# Refining a minibinder against a bacterial lysozyme inhibitor

The surface covered by the binder spans helices, strands and loops of the inhibitor of vertebrate lysozyme from Pseudomonas mangrovi, and it mixes nonpolar with charged side chains. All structures and binding effects here are inferred by computation, not observed in experiments.

Target sequence: MIAAWLAIASSAVSAAEAVDLRTLLANEEFRRSWQQLMQAEERLPEWIINLDGQSFPMQALEADGKRYLFGKLCEPERCSGERLFVLVDWDKDQAHALYVRLPEAMPADRAPSRYATLRWLGEPDALLQQVLQEQLAQEADWY

Starting minibinder, 66 residues: MKKWELQFIFPSEDGNKVDIFLKKGDKKLVLLYDKDKKIYKKWENSDGDAEEISADEFFDLVKEAL

Each step makes substitutions in the binder's running best. This is initially the starting design, which has no reliable docked position.

## Step 1: Positions 23, 32 and 66

Lys23 goes to Arg, Leu32 to Asp and Leu66 to Ile, the first two in strands and the last at the chain's end. None has defined contacts yet.

The variant underperforms in silico and is dropped. It also fails to dock reliably, so contacts cannot explain the difference.

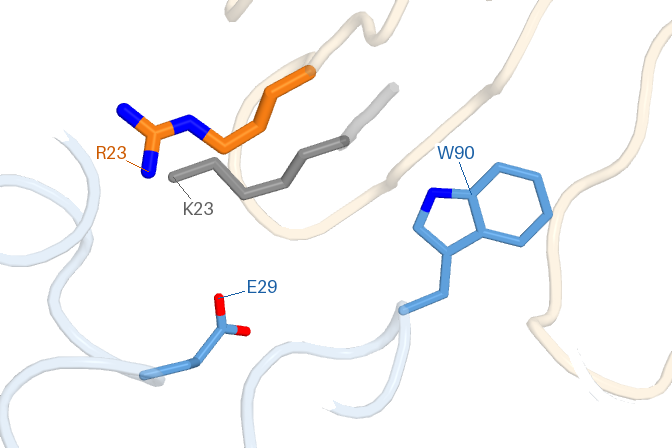
Lys23 to Arg with target Glu29 and Trp90; close-ups show the old side chain in gray, the new in orange and target residues in blue. The close-ups each come from a single predicted structure, whose polar contacts are dashed; only those that persist from model to model count as bonds in the text.

## Step 2: Positions 10 and 17

Two strand residues without known partners change: Phe10 to Asp and Lys17 to Asp.

Binding is predicted to weaken, so the starting design stays. Placement remains uncertain, leaving the cause open.

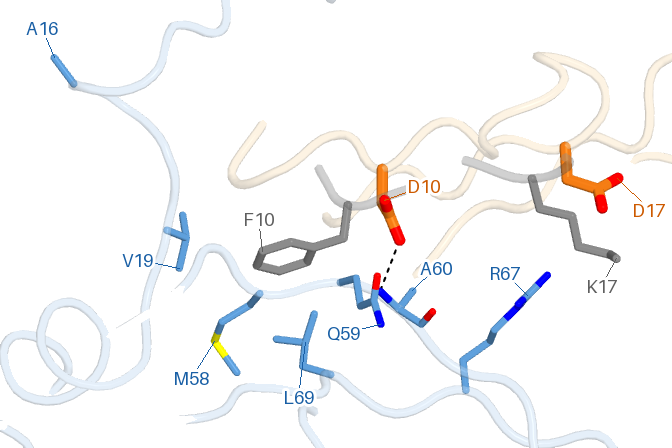
Phe10 to Asp and Lys17 to Asp, with target Val19, Met58, Arg67 and Leu69.

## Step 3: Positions 10 and 11

In the first strand, still without defined contacts, Phe10 goes to Leu and Pro11 to Val.

This design outperforms the start in silico and becomes the running best. A credible complex appears: Leu10 nestles against target Val19, Met58, Gln59, Ala60 and Leu69, while Val11 meets target Val13. Leucine may fit this largely nonpolar patch better, and removing proline may regularize the strand, but the two effects cannot be separated.

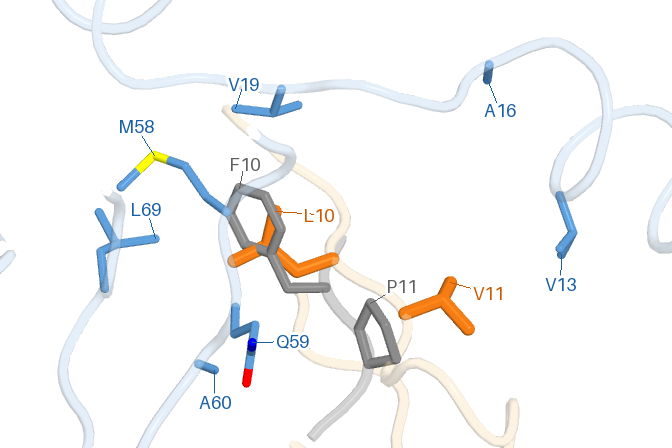
Phe10 to Leu and Pro11 to Val, with target Val13, Val19, Met58 and Leu69.

## Step 4: Positions 10, 19 and 32

Leu10 to Ala shortens the side chain in that patch. Asp19 to Glu lengthens one that touches target Ala60 and forms a salt bridge with target Arg67. Leu32 to Ala trims another neighbor of that arginine.

The modelled interaction gets much weaker, and the variant is discarded. Reliable docking is lost, plausibly because the alanines remove nonpolar surface while glutamate shifts the charge pairing.

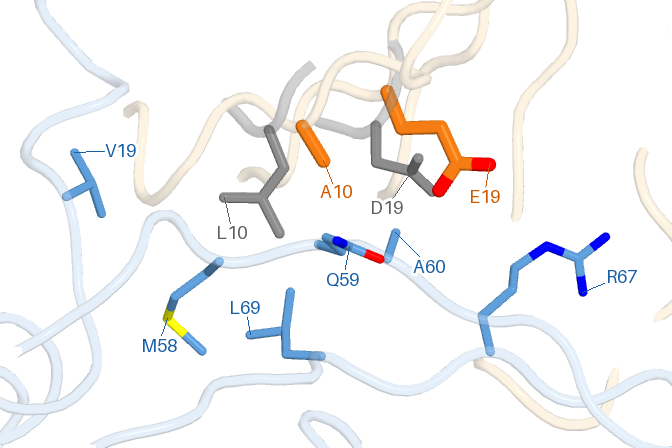
Leu10 to Ala and Asp19 to Glu, with target Met58, Ala60, Arg67 and Leu69.

## Step 5: Positions 22 and 46

Leu22 goes to Phe and Ser46 to Gly. The leucine's backbone hydrogen-bonds to target Trp90. The serine, in a loop, bonds to target Lys66 and Asp91 and rests against Asp91 and Lys92.

Predicted binding is weaker, so neither is kept. Phe22 preserves its backbone bond, but Gly46 retains only a backbone bond to target Asp91, and binder Asp47 loses its salt bridge to target Lys92. A looser loop may be responsible.

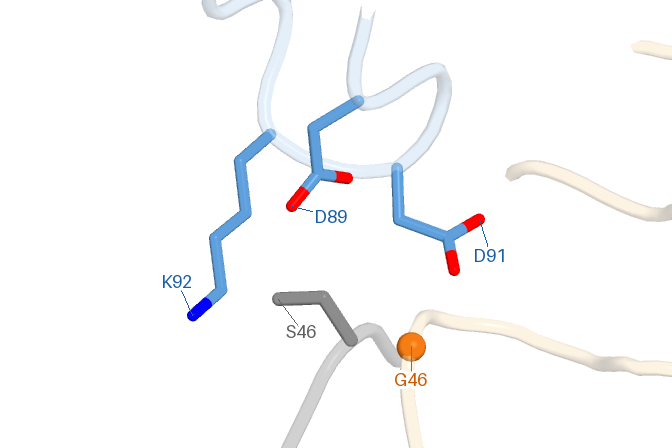
Ser46 to Gly, with target Asp89, Asp91 and Lys92.

## Step 6: Positions 21, 22 and 46

Phe21, which lies against target Leu69 and Trp90, goes to Val. Leu22 to Val and Ser46 to Tyr revisit the backbone link to target Trp90 and the loop beside target Asp91.

The design underperforms badly in silico and is set aside, with no dependable pose. Valine probably covers less of the nonpolar surface than Phe21, and tyrosine may crowd a spot that accommodates serine.

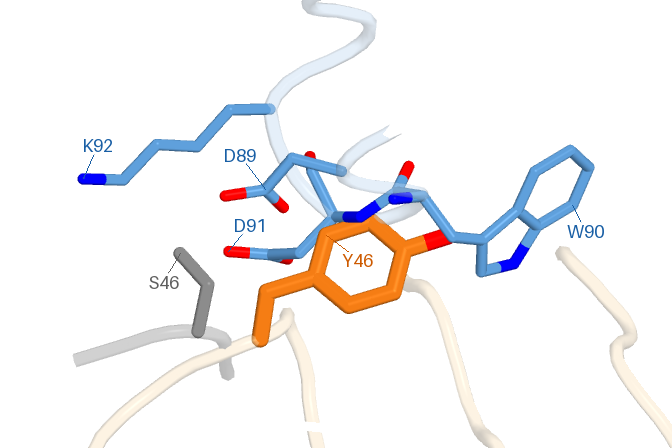
Ser46 to Tyr, overlaid on the earlier pose, with target Asp89, Trp90, Asp91 and Lys92.

## Step 7: Positions 28, 29 and 47

Lys28 goes to Ile, Leu29 to Met and Asp47 to Glu. The lysine hydrogen-bonds to the backbone of target Trp90, leans on Trp90 and Asp91, and pairs with Asp93. Leu29 only grazes that tryptophan, and Asp47 pairs with target Lys92.

This variant is predicted to bind far more weakly and is rejected. It has no settled placement. Isoleucine cannot reproduce the lysine's polar contacts, a likely contributor.

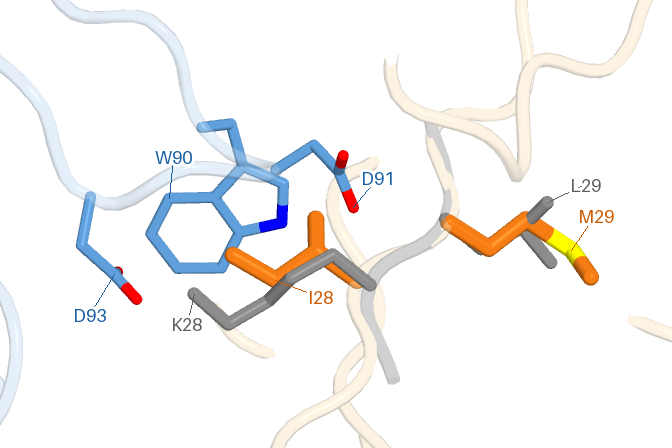
Lys28 to Ile and Leu29 to Met, overlaid on the earlier pose, with target Trp90, Asp91 and Asp93.

## Step 8: Positions 22 and 28

Leu22 to Lys and Lys28 to Asn alter two strand residues that hydrogen-bond to target Trp90.

The modelled interaction weakens sharply, leaving the running best unchanged. Docking is again unreliable. Asparagine lacks the reach and charge to pair with target Asp93, though Lys22 could also unsettle its own strand.

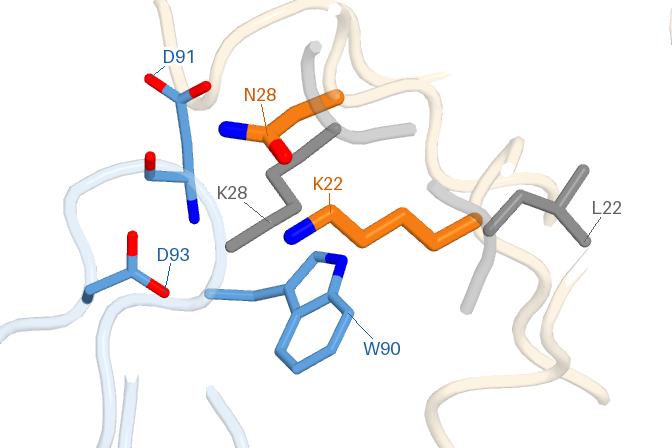
Lys28 to Asn and Leu22 to Lys, overlaid on the earlier pose, with target Trp90, Asp91 and Asp93.

## Step 9: Positions 13 and 28

Glu13, a loop residue brushing target Gln59, goes to Leu. Lys28, the partner of target Asp93, goes to Arg.

In silico the variant performs about equally, and it is not adopted. Arg28 reproduces the lysine's contacts, suggesting that either long cation serves. Leu13 settles against target Gln59, while binder Val30 loses touch with target Trp90.

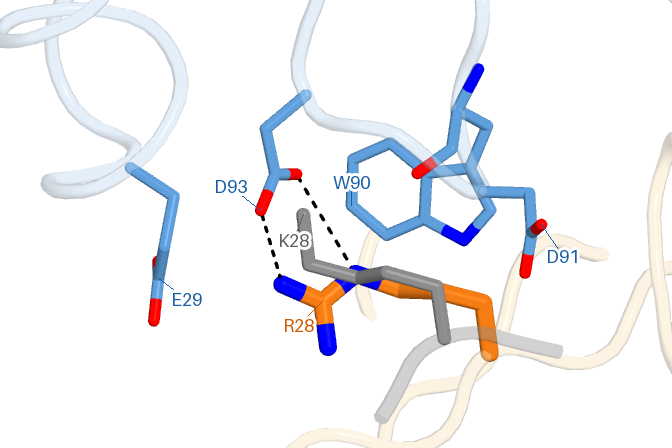
Lys28 to Arg, with target Glu29, Trp90, Asp91 and Asp93.

## Step 10: Positions 7, 29 and 30

Gln7 goes to Lys, Leu29 to Met and Val30 to Ile. All three strand residues touch target Trp90, Leu29 only lightly, and Val30 also meets target Arg67.

The design is predicted to bind much more tightly and becomes the running best. Met29 gains a backbone hydrogen bond to target Trp90, and Lys7 and Ile30 keep their predecessors' partners, although binder Ser46 loses one bond to target Asp91. A snugger fit around the tryptophan is plausible, but no single substitution can be credited.

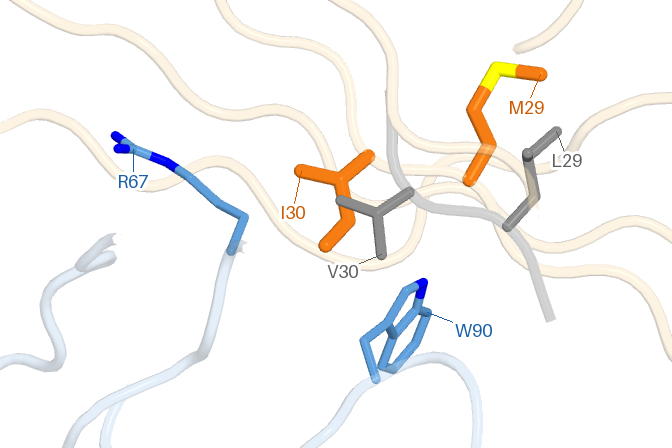
Val30 to Ile and Leu29 to Met, with target Arg67 and Trp90.

## Step 11: Positions 17 and 48

Lys17 to Thr removes a positive charge near target Arg67. Gly48 to Glu changes a loop residue with no lasting target contact.

The modelled interaction is essentially unchanged, so the running best stands. Thr17 skims the arginine, Glu48 finds no partner, and binder Ser46 regains its bond to target Asp91. The apparent repulsion may have cost little.

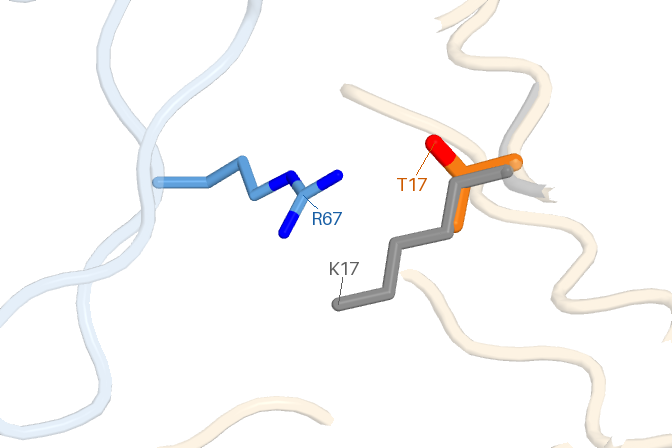
Lys17 to Thr, with target Arg67.

## Step 12: Positions 19, 22 and 66

Asp19 to Asn neutralizes the partner of target Arg67. It comes with Leu22 to Phe, at the backbone link to target Trp90, and Leu66 to Ile, which rests on target Ile8.

The variant falls far behind in silico and is dropped. No trustworthy pose remains. Since docking survived Phe22 in step 5, the missing salt bridge is a reasonable suspect, though Ile66 may contribute.

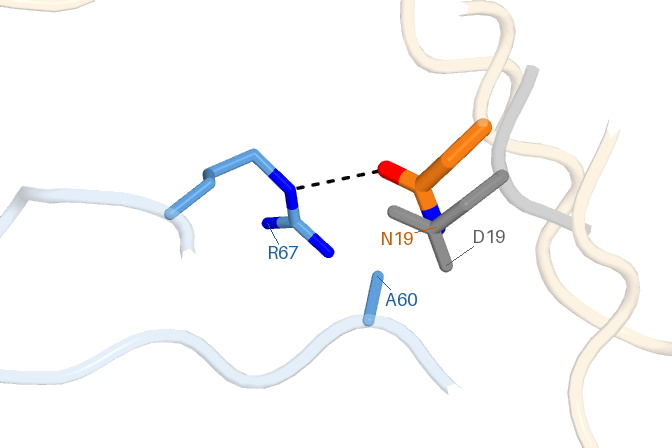
Asp19 to Asn, with target Ala60 and Arg67.

## Step 13: Positions 29, 32 and 59

Met29 goes to Trp, Leu32 to Tyr and Phe59 to Tyr. The first bonds through its backbone to target Trp90, the second touches target Arg67, and the third, in the binder's helix, meets target Trp5.

Weaker predicted binding rules this variant out. The new residues keep those contacts, and Tyr59 adds target Ile2 and Leu6, hydrogen-bonding to the former's backbone. However, binder Lys28 loses its bond to target Trp90, perhaps displaced by the bulkier neighbor.

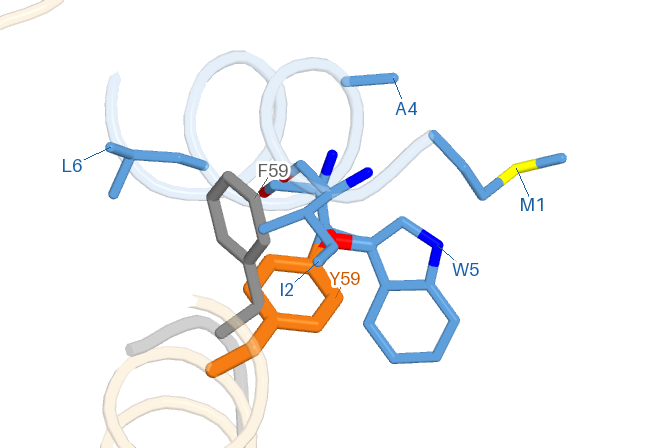
Phe59 to Tyr, with target Ile2, Trp5 and Leu6.

## Step 14: Positions 13, 28 and 59

Glu13 goes to Met, Lys28 to Pro and Phe59 to Ile. The old residues touch target Gln59 (lightly), the region from Trp90 to Asp93, and Trp5, respectively.

The modelled interaction gets weaker, and none is carried forward. Met13 stays marginal, and Ile59 trades target Trp5 for Ile2. Pro28 keeps the packing but forfeits the hydrogen bond and salt bridge. Binder Lys23 now pairs with target Asp93, which may explain why docking survives here.

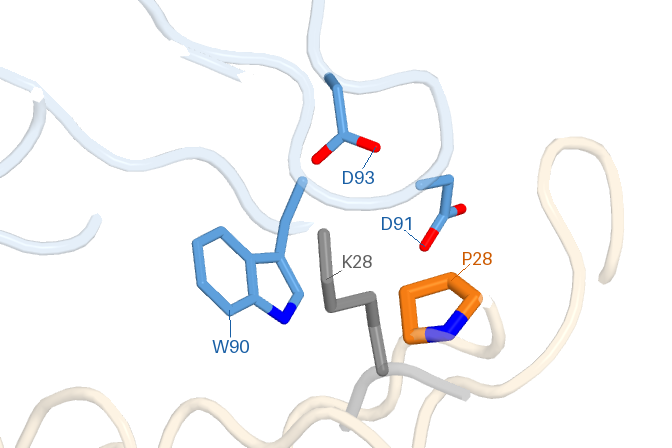
Lys28 to Pro, with target Trp90, Asp91 and Asp93.

## Step 15: Positions 1, 9 and 48

Met1 to Ser and Gly48 to Glu change loop residues without steady target contacts. Ile9 to Val shortens a strand residue lying against target Ala12.

The variant outperforms the running best in silico and replaces it. Val9 keeps its partner, while Ser1 and Glu48 stay unengaged. Elsewhere, binder Tyr33 meets target Trp5 and binder Lys41 pairs with target Glu62, although binder Asp26 nears the like-charged target Glu29. The gain may reflect a small repositioning.

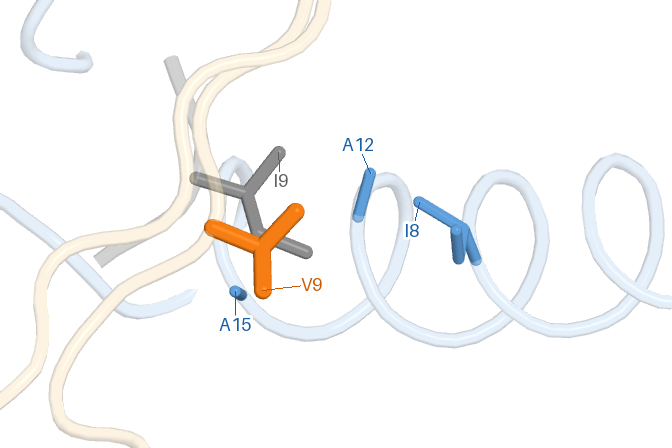
Ile9 to Val, with target Ile8, Ala12 and Ala15.

## Step 16: Positions 8 and 33

Phe8, set against target Val19, Leu24 and Trp90, goes to Asn. Tyr33, beside target Trp5, goes to Phe.

This design is predicted to bind more weakly and is not kept. Phe33 holds its contact, but Asn8 only skims the nonpolar cluster, probably being too small and polar to fill it. The salt bridge from binder Lys41 to target Glu62 also disappears.

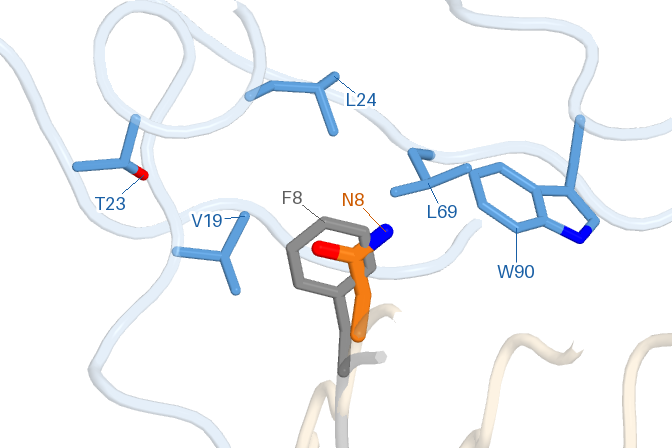
Phe8 to Asn, with target Val19, Leu24, Leu69 and Trp90.

## The resulting design

The overall best comes from step 15 and also carries the substitutions of steps 3 and 10. It far outperforms the start in silico and has a confidently modelled interface.

Final sequence: SKKWELKFVLVSEDGNKVDIFLKKGDKKMILLYDKDKKIYKKWENSDEDAEEISADEFFDLVKEAL

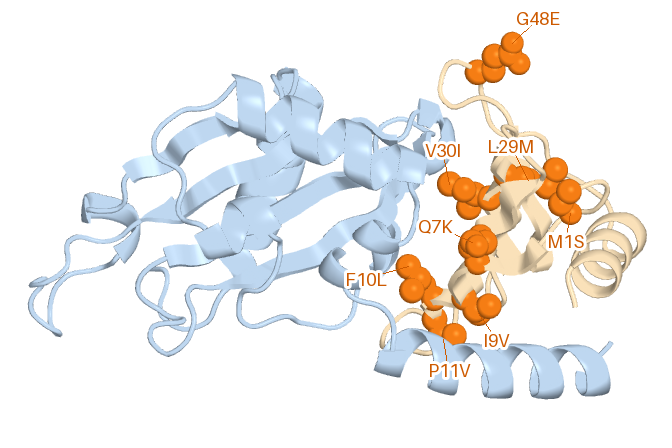
The final complex, with the target pale blue, the binder pale orange and side chains that differ from the start as orange spheres.

## What the predictions favor

The predictions favor surrounding target Trp90 with binder Lys7, Phe8, Phe21 and Ile30, supported by backbone hydrogen bonds from positions 22 and 29. Leucine at binder position 10 suits the patch around target Met58 and Leu69, and binder Phe59 and Val62 cover target Ile8.

Among polar contacts, they favor binder Asp19 opposite target Arg67, lysine or arginine at 28 opposite target Asp93, and Ser46 and Asp47 beside target Asp91 and Lys92.

Changes to avoid include small or polar residues at binder positions 8, 10 and 21, loss of charge at 19 or 28, and glycine or a bulky ring at 46. Because substitutions were always tested in groups, these preferences for individual positions remain inferences.